Student: The target is the glutathione S-transferase C-terminal domain-containing protein from Mortierellaceae.

Target sequence: MAHESFDPSQAAVFNEFSHKKDNTFEVCYFAIHGFATVTCPILAAAGAKLTNISPDDKWQKEKAKAPFGEISADGKTALQAAEPDSIGRYLARKFGFYSSNLFEETAINTFVSQGASGGEQVLIEGSIITWIIYNEQHLKDNGSNGHFVDDKLTYADFKAYFLIYALEFITAKKDLILHEKTLAIWKVKEAVDLDPSAKA

Starting binder sequence: SELDRLRDEIFASMGFSPSQRELVDWVLRRAVEKGVSVDFLRDFADRFRDAKDRGAPLNFHDFMMGLLGSLFQHHLNQ

Modelled complex:
């Protein structure tokens, strides 16, 4: 079925589209810049229908299809986008994982900004200890309740979730990631893992 | 083993440094230890190589983020 993509400058049409509960989602998982790291966990937590798309020759040659798409139930309307952090914030707002007020929004954006540019590079370039020290303290300051902001699941938690999941895989030194040094951080992973809207 | 063959194929096709190879080997072994099939890992590696062969400017960082992302999605689908 043919799709029509929104021009982002058509915000009124996009706003109506964004409230529809039965839209479906397509994500190209391919390996580029970590769409799986935040978009997929949010969609899973929301119980949204997601199709994994592999790039084909047409995608490679034409560069026409964005790695993320949201499609109406009748298949006639689609939002296509490429930037993971913009898409992640959109989805968090759509599904109720963002802010209730300006202070929460500022706090969420602050924690995401502190980790966003360093998240992928933290895992690969060896800055993981600094990330652990800062975020363990931030989470302790919030009462070690499994959330970066208040007592609820937000975009900040989802953004960190991939890094926390990956901690077990990337350390060549078994003692580098000591559980006692990541007690508050690990509670974020548990909170996302245990969210009843996302879990089987 | 099947995993050893996959690892050797990856290293033969990619220009990873010794420390990069060590990290890739570690992640692959951890994935199998956690129950991820070698077929799943091979599917990722084959897709990555195909994209690189088609001209995508993919490096070690892209490989690791893609591998970890694929493992993470596999975890979410459990």

Tutor: All structures and outcomes discussed here are computed predictions, and real binding may differ.

Student: What does R54D do to the binder?

Tutor: Predicted binding is essentially unchanged. R54, on the binder's helix 3, forms a salt bridge with target D57 and rests against Q60. Aspartate loses the bridge and only grazes Q60, while binder F60 and M64 lose contact with target I124. The charge pair appears dispensable. The starting design remains the parent, the best so far.

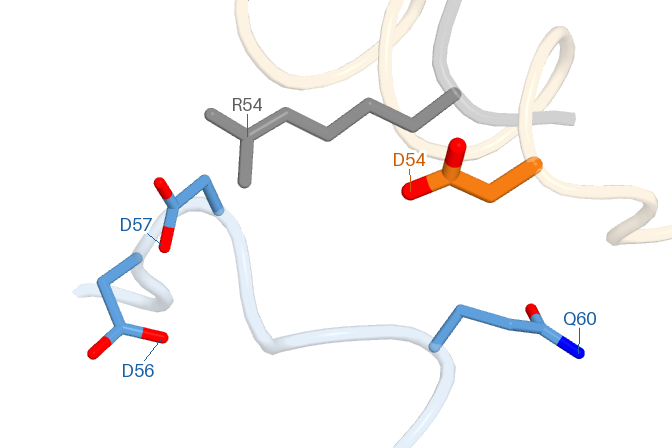
R54D near target D56, D57 and Q60, with the old side chain gray, the new one orange and target residues blue. Throughout, dashed lines are the polar contacts of just the one model drawn; some don't hold up in repeat predictions, and the text doesn't count them.

Student: How about F60V+G66K+L71Q?

Tutor: Predicted binding is weaker, so the parent stays. On its helix 4, F60 touches target I124, G66 skims A31, and L71 meets F169 while its backbone hydrogen-bonds to Y165. The mutant cannot be placed reliably. Lost hydrophobic surface or crowding by lysine might be responsible.

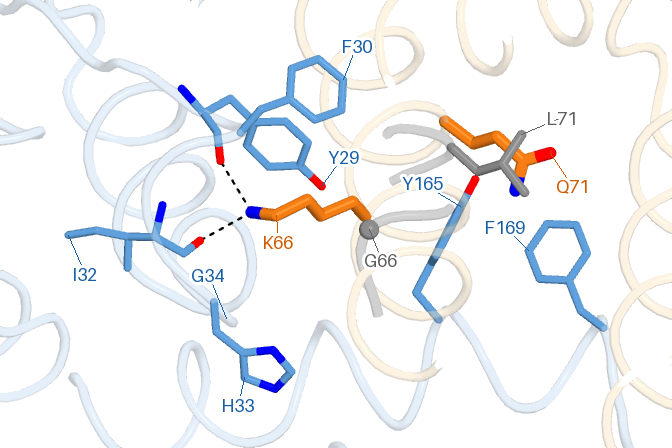
G66K and L71Q near target F30, I32, Y165 and F169.

Student: And K34W+D62N+L76R?

Tutor: This is expected to hurt badly, and it is dropped. In the parent, K34 forms a salt bridge with target E168, D62 has no lasting contact, and L76 sits against target C40 and P41. The new binding mode is uncertain. Arginine may suit that nonpolar patch poorly, though its effect is not isolated.

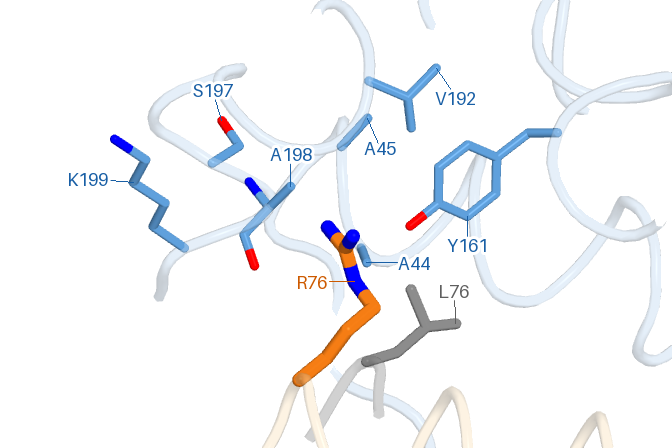
L76R near target A44, Y161 and V192.

Student: What happens with R54Y+M64I+L68Q?

Tutor: Predicted binding is much weaker than the parent's. Binder M64 normally touches target I124, and L68 nestles among target F162, A166 and F169. No trustworthy complex emerges for the mutant. I suspect the polar glutamine in those greasy surroundings, although the other mutations may contribute.

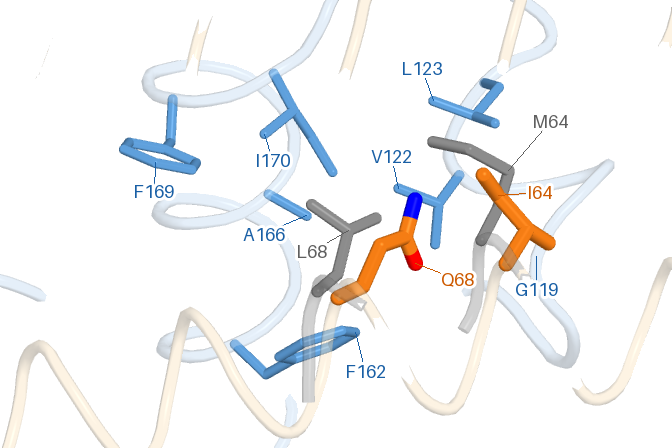
L68Q and M64I near target L123, F162, A166 and F169.

Student: What about K34I+H61I+L68T?

Tutor: Again, predicted binding is sharply reduced, and nothing is kept. The mutations remove the charge that pairs with target E168, replace the histidine beside target I124, and put a shorter, polar residue at binder position 68. The new contacts are unclear, but threonine plausibly fills the leucine's hydrophobic site poorly.

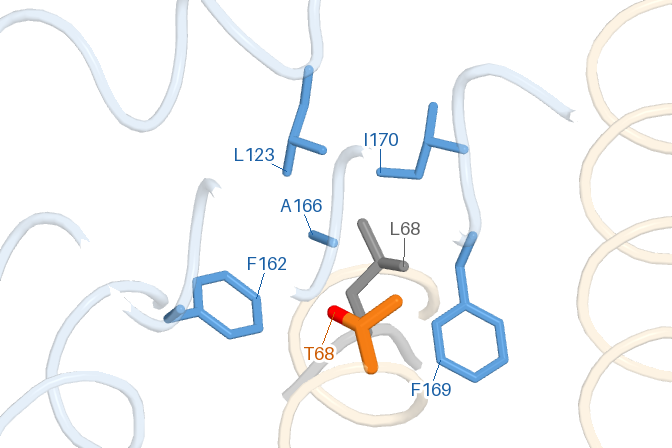
L68T near target F162, A166, F169 and I170.

Student: How does L23A+G66Y+L68M compare?

Tutor: Predicted binding is about the same, so the parent stands. Binder M68 keeps the leucine's partners and adds target Y165. Y66 hydrogen-bonds to the target backbone at F30, A31 and I32, and binder D62 and H75 gain hydrogen bonds too. However, A23 no longer reaches target I170, and contacts from binder L58, F60 and M64 disappear. Gains and losses may cancel.

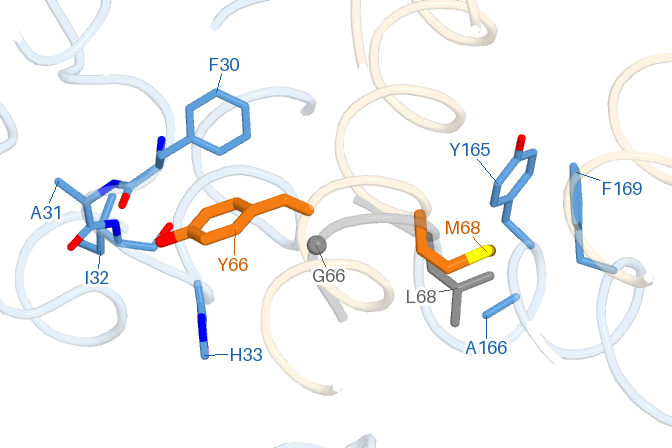
L68M and G66Y near target F30, A31, I32, Y165 and F169.

Student: What comes of F48D+L71I+F72M?

Tutor: It leaves predicted binding roughly unchanged and is not adopted. Binder F72 occupies a pocket formed by target T37, P41, Y161, F162 and Y165. Methionine reaches all of these plus A36, so a flexible hydrophobic chain seems able to replace the ring. I71 keeps target F169 but loses the hydrogen bond to Y165. Binder position 48 stays peripheral, and L58 lets go of target I32.

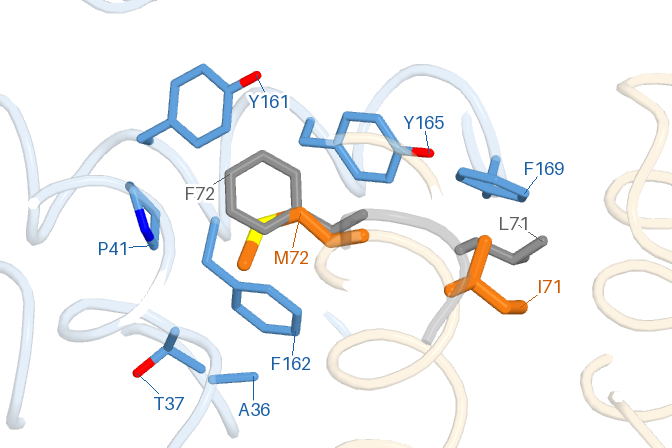
F72M and L71I near target T37, P41, Y161, Y165 and F169.

Student: And R30Q+K34L+Q73R?

Tutor: Predicted binding is reduced, so the parent is retained. Binder Q30 and L34 still touch target F169, and R73 still meets target Y29 and C40. Binder W26 even gains target K173. The visible loss is the salt bridge to target E168, but such similar contacts offer no firm explanation.

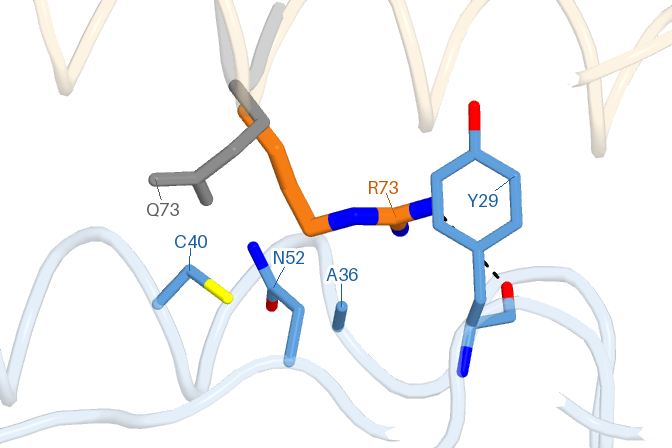
Q73R near target Y29, A36, C40 and N52.

Student: What does F72Y do alone?

Tutor: It is expected to hurt, and phenylalanine stays. Tyrosine adds only a hydroxyl to the ring lying between target P41, Y161 and their neighbors, yet the binder's placement becomes uncertain. Since the design with methionine is tolerated, I infer that this pocket accepts different nonpolar shapes but lacks room or a partner for the hydroxyl.

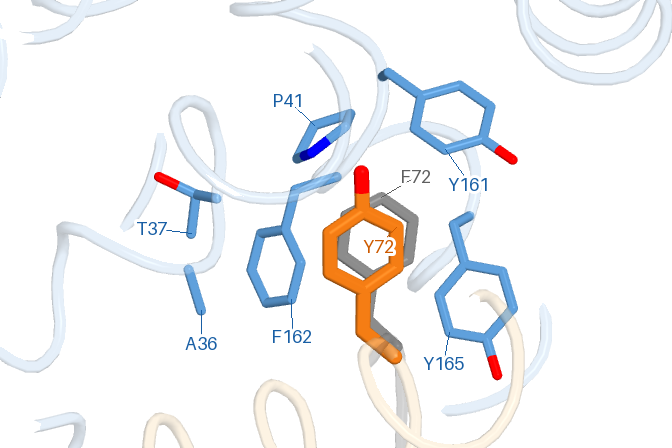
F72Y near target T37, P41, Y161, F162 and Y165.

Student: How about R30M+F48R+L76K?

Tutor: Weaker binding is predicted, and the design is set aside. In the parent, R30 leans on target F169, F48 brushes F30, and L76 covers C40 and P41. The mutant has no dependable arrangement. As with L76R, a positive charge replaces a nonpolar contact, but the accompanying mutations could also matter.

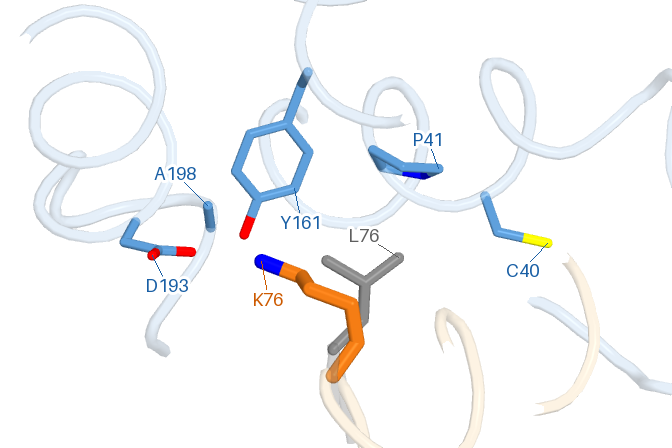
L76K near target C40, P41 and Y161.

Student: What is the effect of R54K+L58N+Q73F?

Tutor: There is no real change in predicted binding, and the parent remains. Binder K54 preserves the salt bridge to target D57, while N58 gives up the leucine's contact with target I32. F73 keeps target Y29 and C40 and adds N52. These positions may be tolerant, or their effects may offset each other.

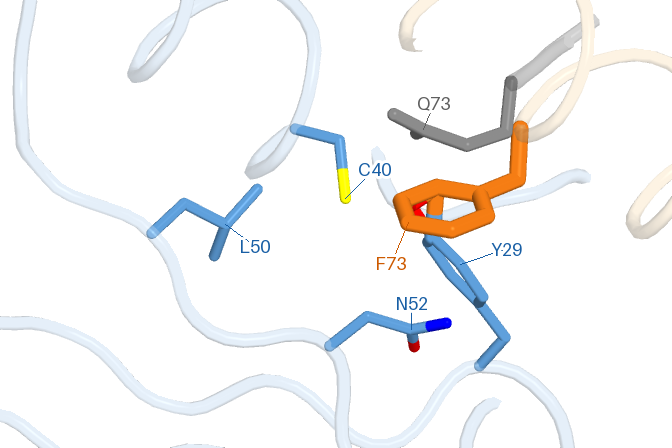
Q73F near target Y29, C40, L50 and N52.

Student: And R30G+F48T+L68K?

Tutor: Predicted binding is far weaker, so these are discarded. With no credible complex to inspect, the reasons are inferences. Lysine would bring a charge among target F162, A166 and F169, where shedding its water is costly. Glycine also removes a side chain touching F169 and may loosen the binder's helix 2.

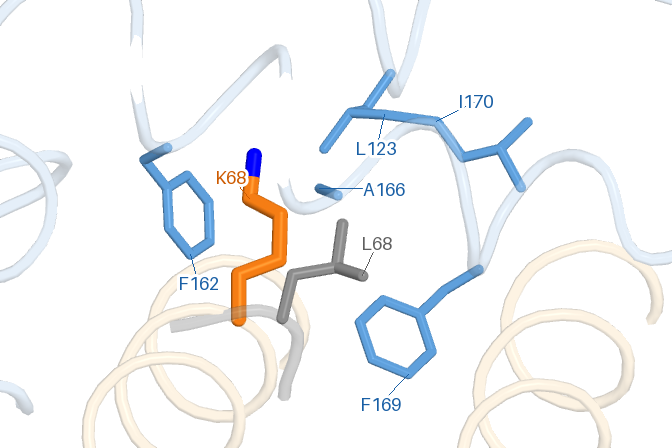
L68K near target F162, A166 and F169.

Student: What about W26R?

Tutor: Predicted binding is improved. On the binder's helix 2, tryptophan hydrogen-bonds to the target backbone at F169 and T171. Arginine instead bonds to the backbone of I170 and lies against A172, while binder R30 takes over the bonds to F169 and T171. A target helix ends here, and its free carbonyls probably suit long, flexible hydrogen-bond donors. This design becomes the parent.

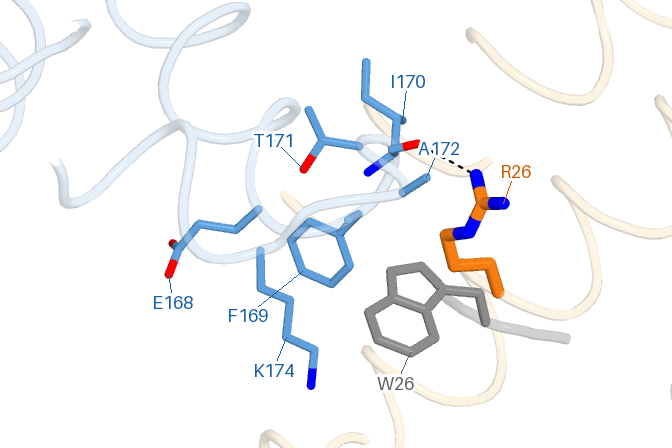
W26R near target F169, I170, T171 and A172.

Student: What does K34R+L71I+L76Y do to that parent?

Tutor: Predicted binding is stronger, and all three mutations carry forward. Binder Y76 keeps target C40 and P41 and extends to A44 and Y161, suggesting that a ring covers this patch more fully. Binder F40 also gains target Y29 and F30, and R26 settles against I170. R34 and I71 retain target F169 but lose the E168 salt bridge and the Y165 hydrogen bond, respectively, so neither interaction seems essential. This design alone cannot assign the credit.

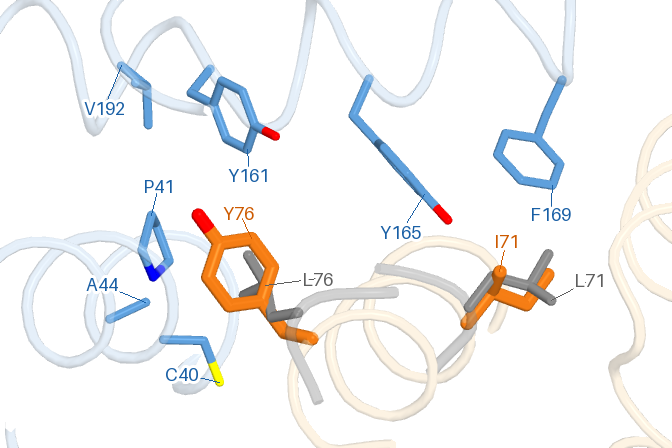
L76Y and L71I near target C40, P41, A44, Y161 and F169.

Student: How does L23N+R26E+F60R fare?

Tutor: Predicted binding is greatly reduced, so the parent holds. Binder N23 loses target I170, E26 loses the hold on I170 through A172, and R60 leaves target I124. Binder R30, L68 and H75 shed contacts as well. Glutamate cannot donate arginine's hydrogen bond, and the other mutations make hydrophobic contact residues polar, so all three may share the cost.

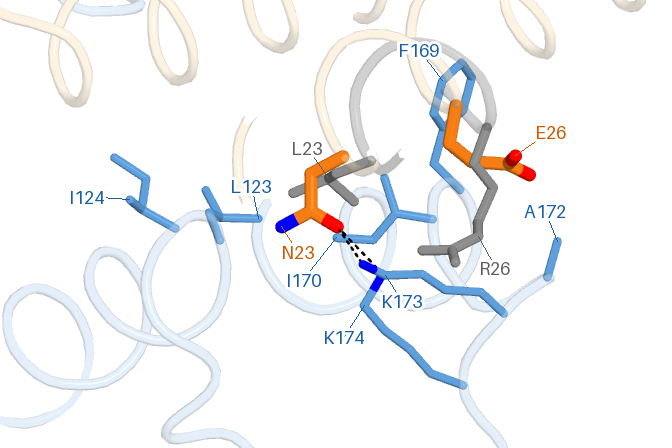
R26E and L23N near target L123, I124, I170 and A172.

Student: And A56E?

Tutor: Predicted binding is effectively unchanged. Neither alanine nor glutamate makes lasting contact with the target from this binder loop. A salt bridge appears elsewhere, between binder E33 and target K174, without evident benefit. The parent keeps alanine.

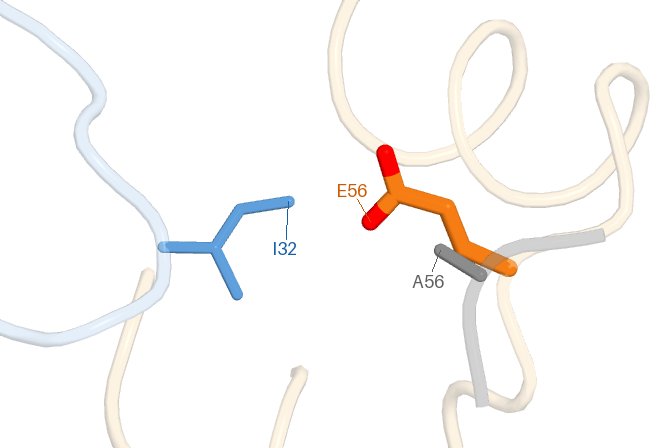
A56E with target I32.

Student: What happens with Y76L?

Tutor: Restoring leucine is expected to hurt. It still touches target C40, P41 and A44 but misses Y161. Binder F40 and D43 also lose their contacts around target F30, although F48 moves against it. Because only position 76 changes, this supports a contribution from tyrosine itself, perhaps through its aromatic contact with Y161. Y76 stays.

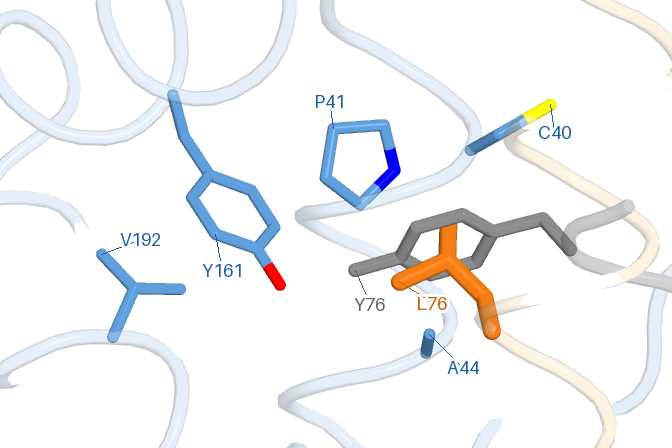
Y76L near target C40, P41, A44 and Y161.

Student: What about F44Y+L58F+L68K?

Tutor: Much weaker binding is predicted, and the parent is kept. Its F44 touches target F30, L58 meets I32, and L68 lies among F162, A166, F169 and I170. The mutant's position is unresolved. A buried lysine is again a likely cause, though the other substitutions cannot be cleared.

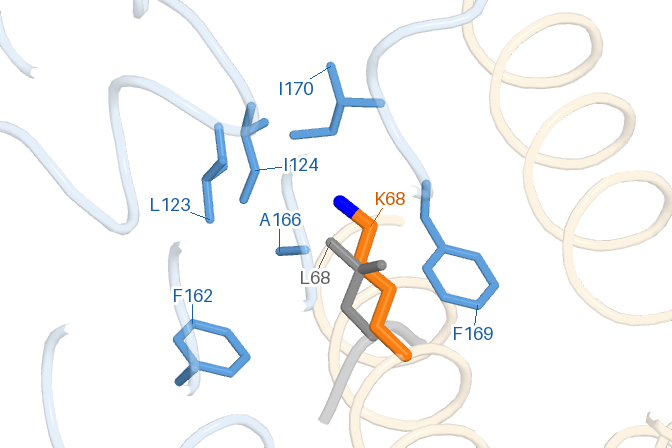
L68K near target F162, A166, F169 and I170.

Student: Which design is best overall?

Tutor: The one carrying W26R+K34R+L71I+L76Y. Its predicted binding is much stronger than the starting design's, and its interface is modelled with confidence.

Final binder sequence: SELDRLRDEIFASMGFSPSQRELVDRVLRRAVERGVSVDFLRDFADRFRDAKDRGAPLNFHDFMMGLLGSIFQHHYNQ

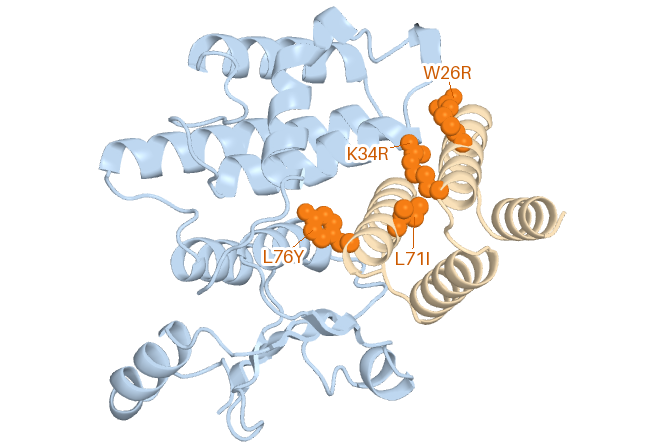
The final complex, with the target pale blue, the binder pale orange and side chains that differ from the start as orange spheres.

Student: So what does this target want from a binder?

Tutor: The predictions favor a largely hydrophobic face on helix 4. Binder position 68 suits leucine, or possibly methionine, against target F162, A166 and F169. Position 72 suits phenylalanine, with methionine apparently tolerated, in the pocket by target P41 and Y161. At position 76, tyrosine is preferred to leucine and reaches target Y161.

On helix 2, they favor arginines at 26 and 30, donating hydrogen bonds to the target backbone around F169 to T171. Nonpolar contacts surround these: binder L23 with target I170, binder F40 and F44 with target F30, and binder F60 and M64 with target I124. Their separate contributions are untested, as are those of R34 and I71.

Above all, the predictions argue against polar or charged residues at 68. Every design with one has much weaker predicted binding, although each carries other mutations. They also disfavor tyrosine at 72 and, less certainly, a positive charge at 76 or an acid at 26. Individual salt bridges appear to matter less than covering the target's hydrophobic patches and pairing with its exposed backbone.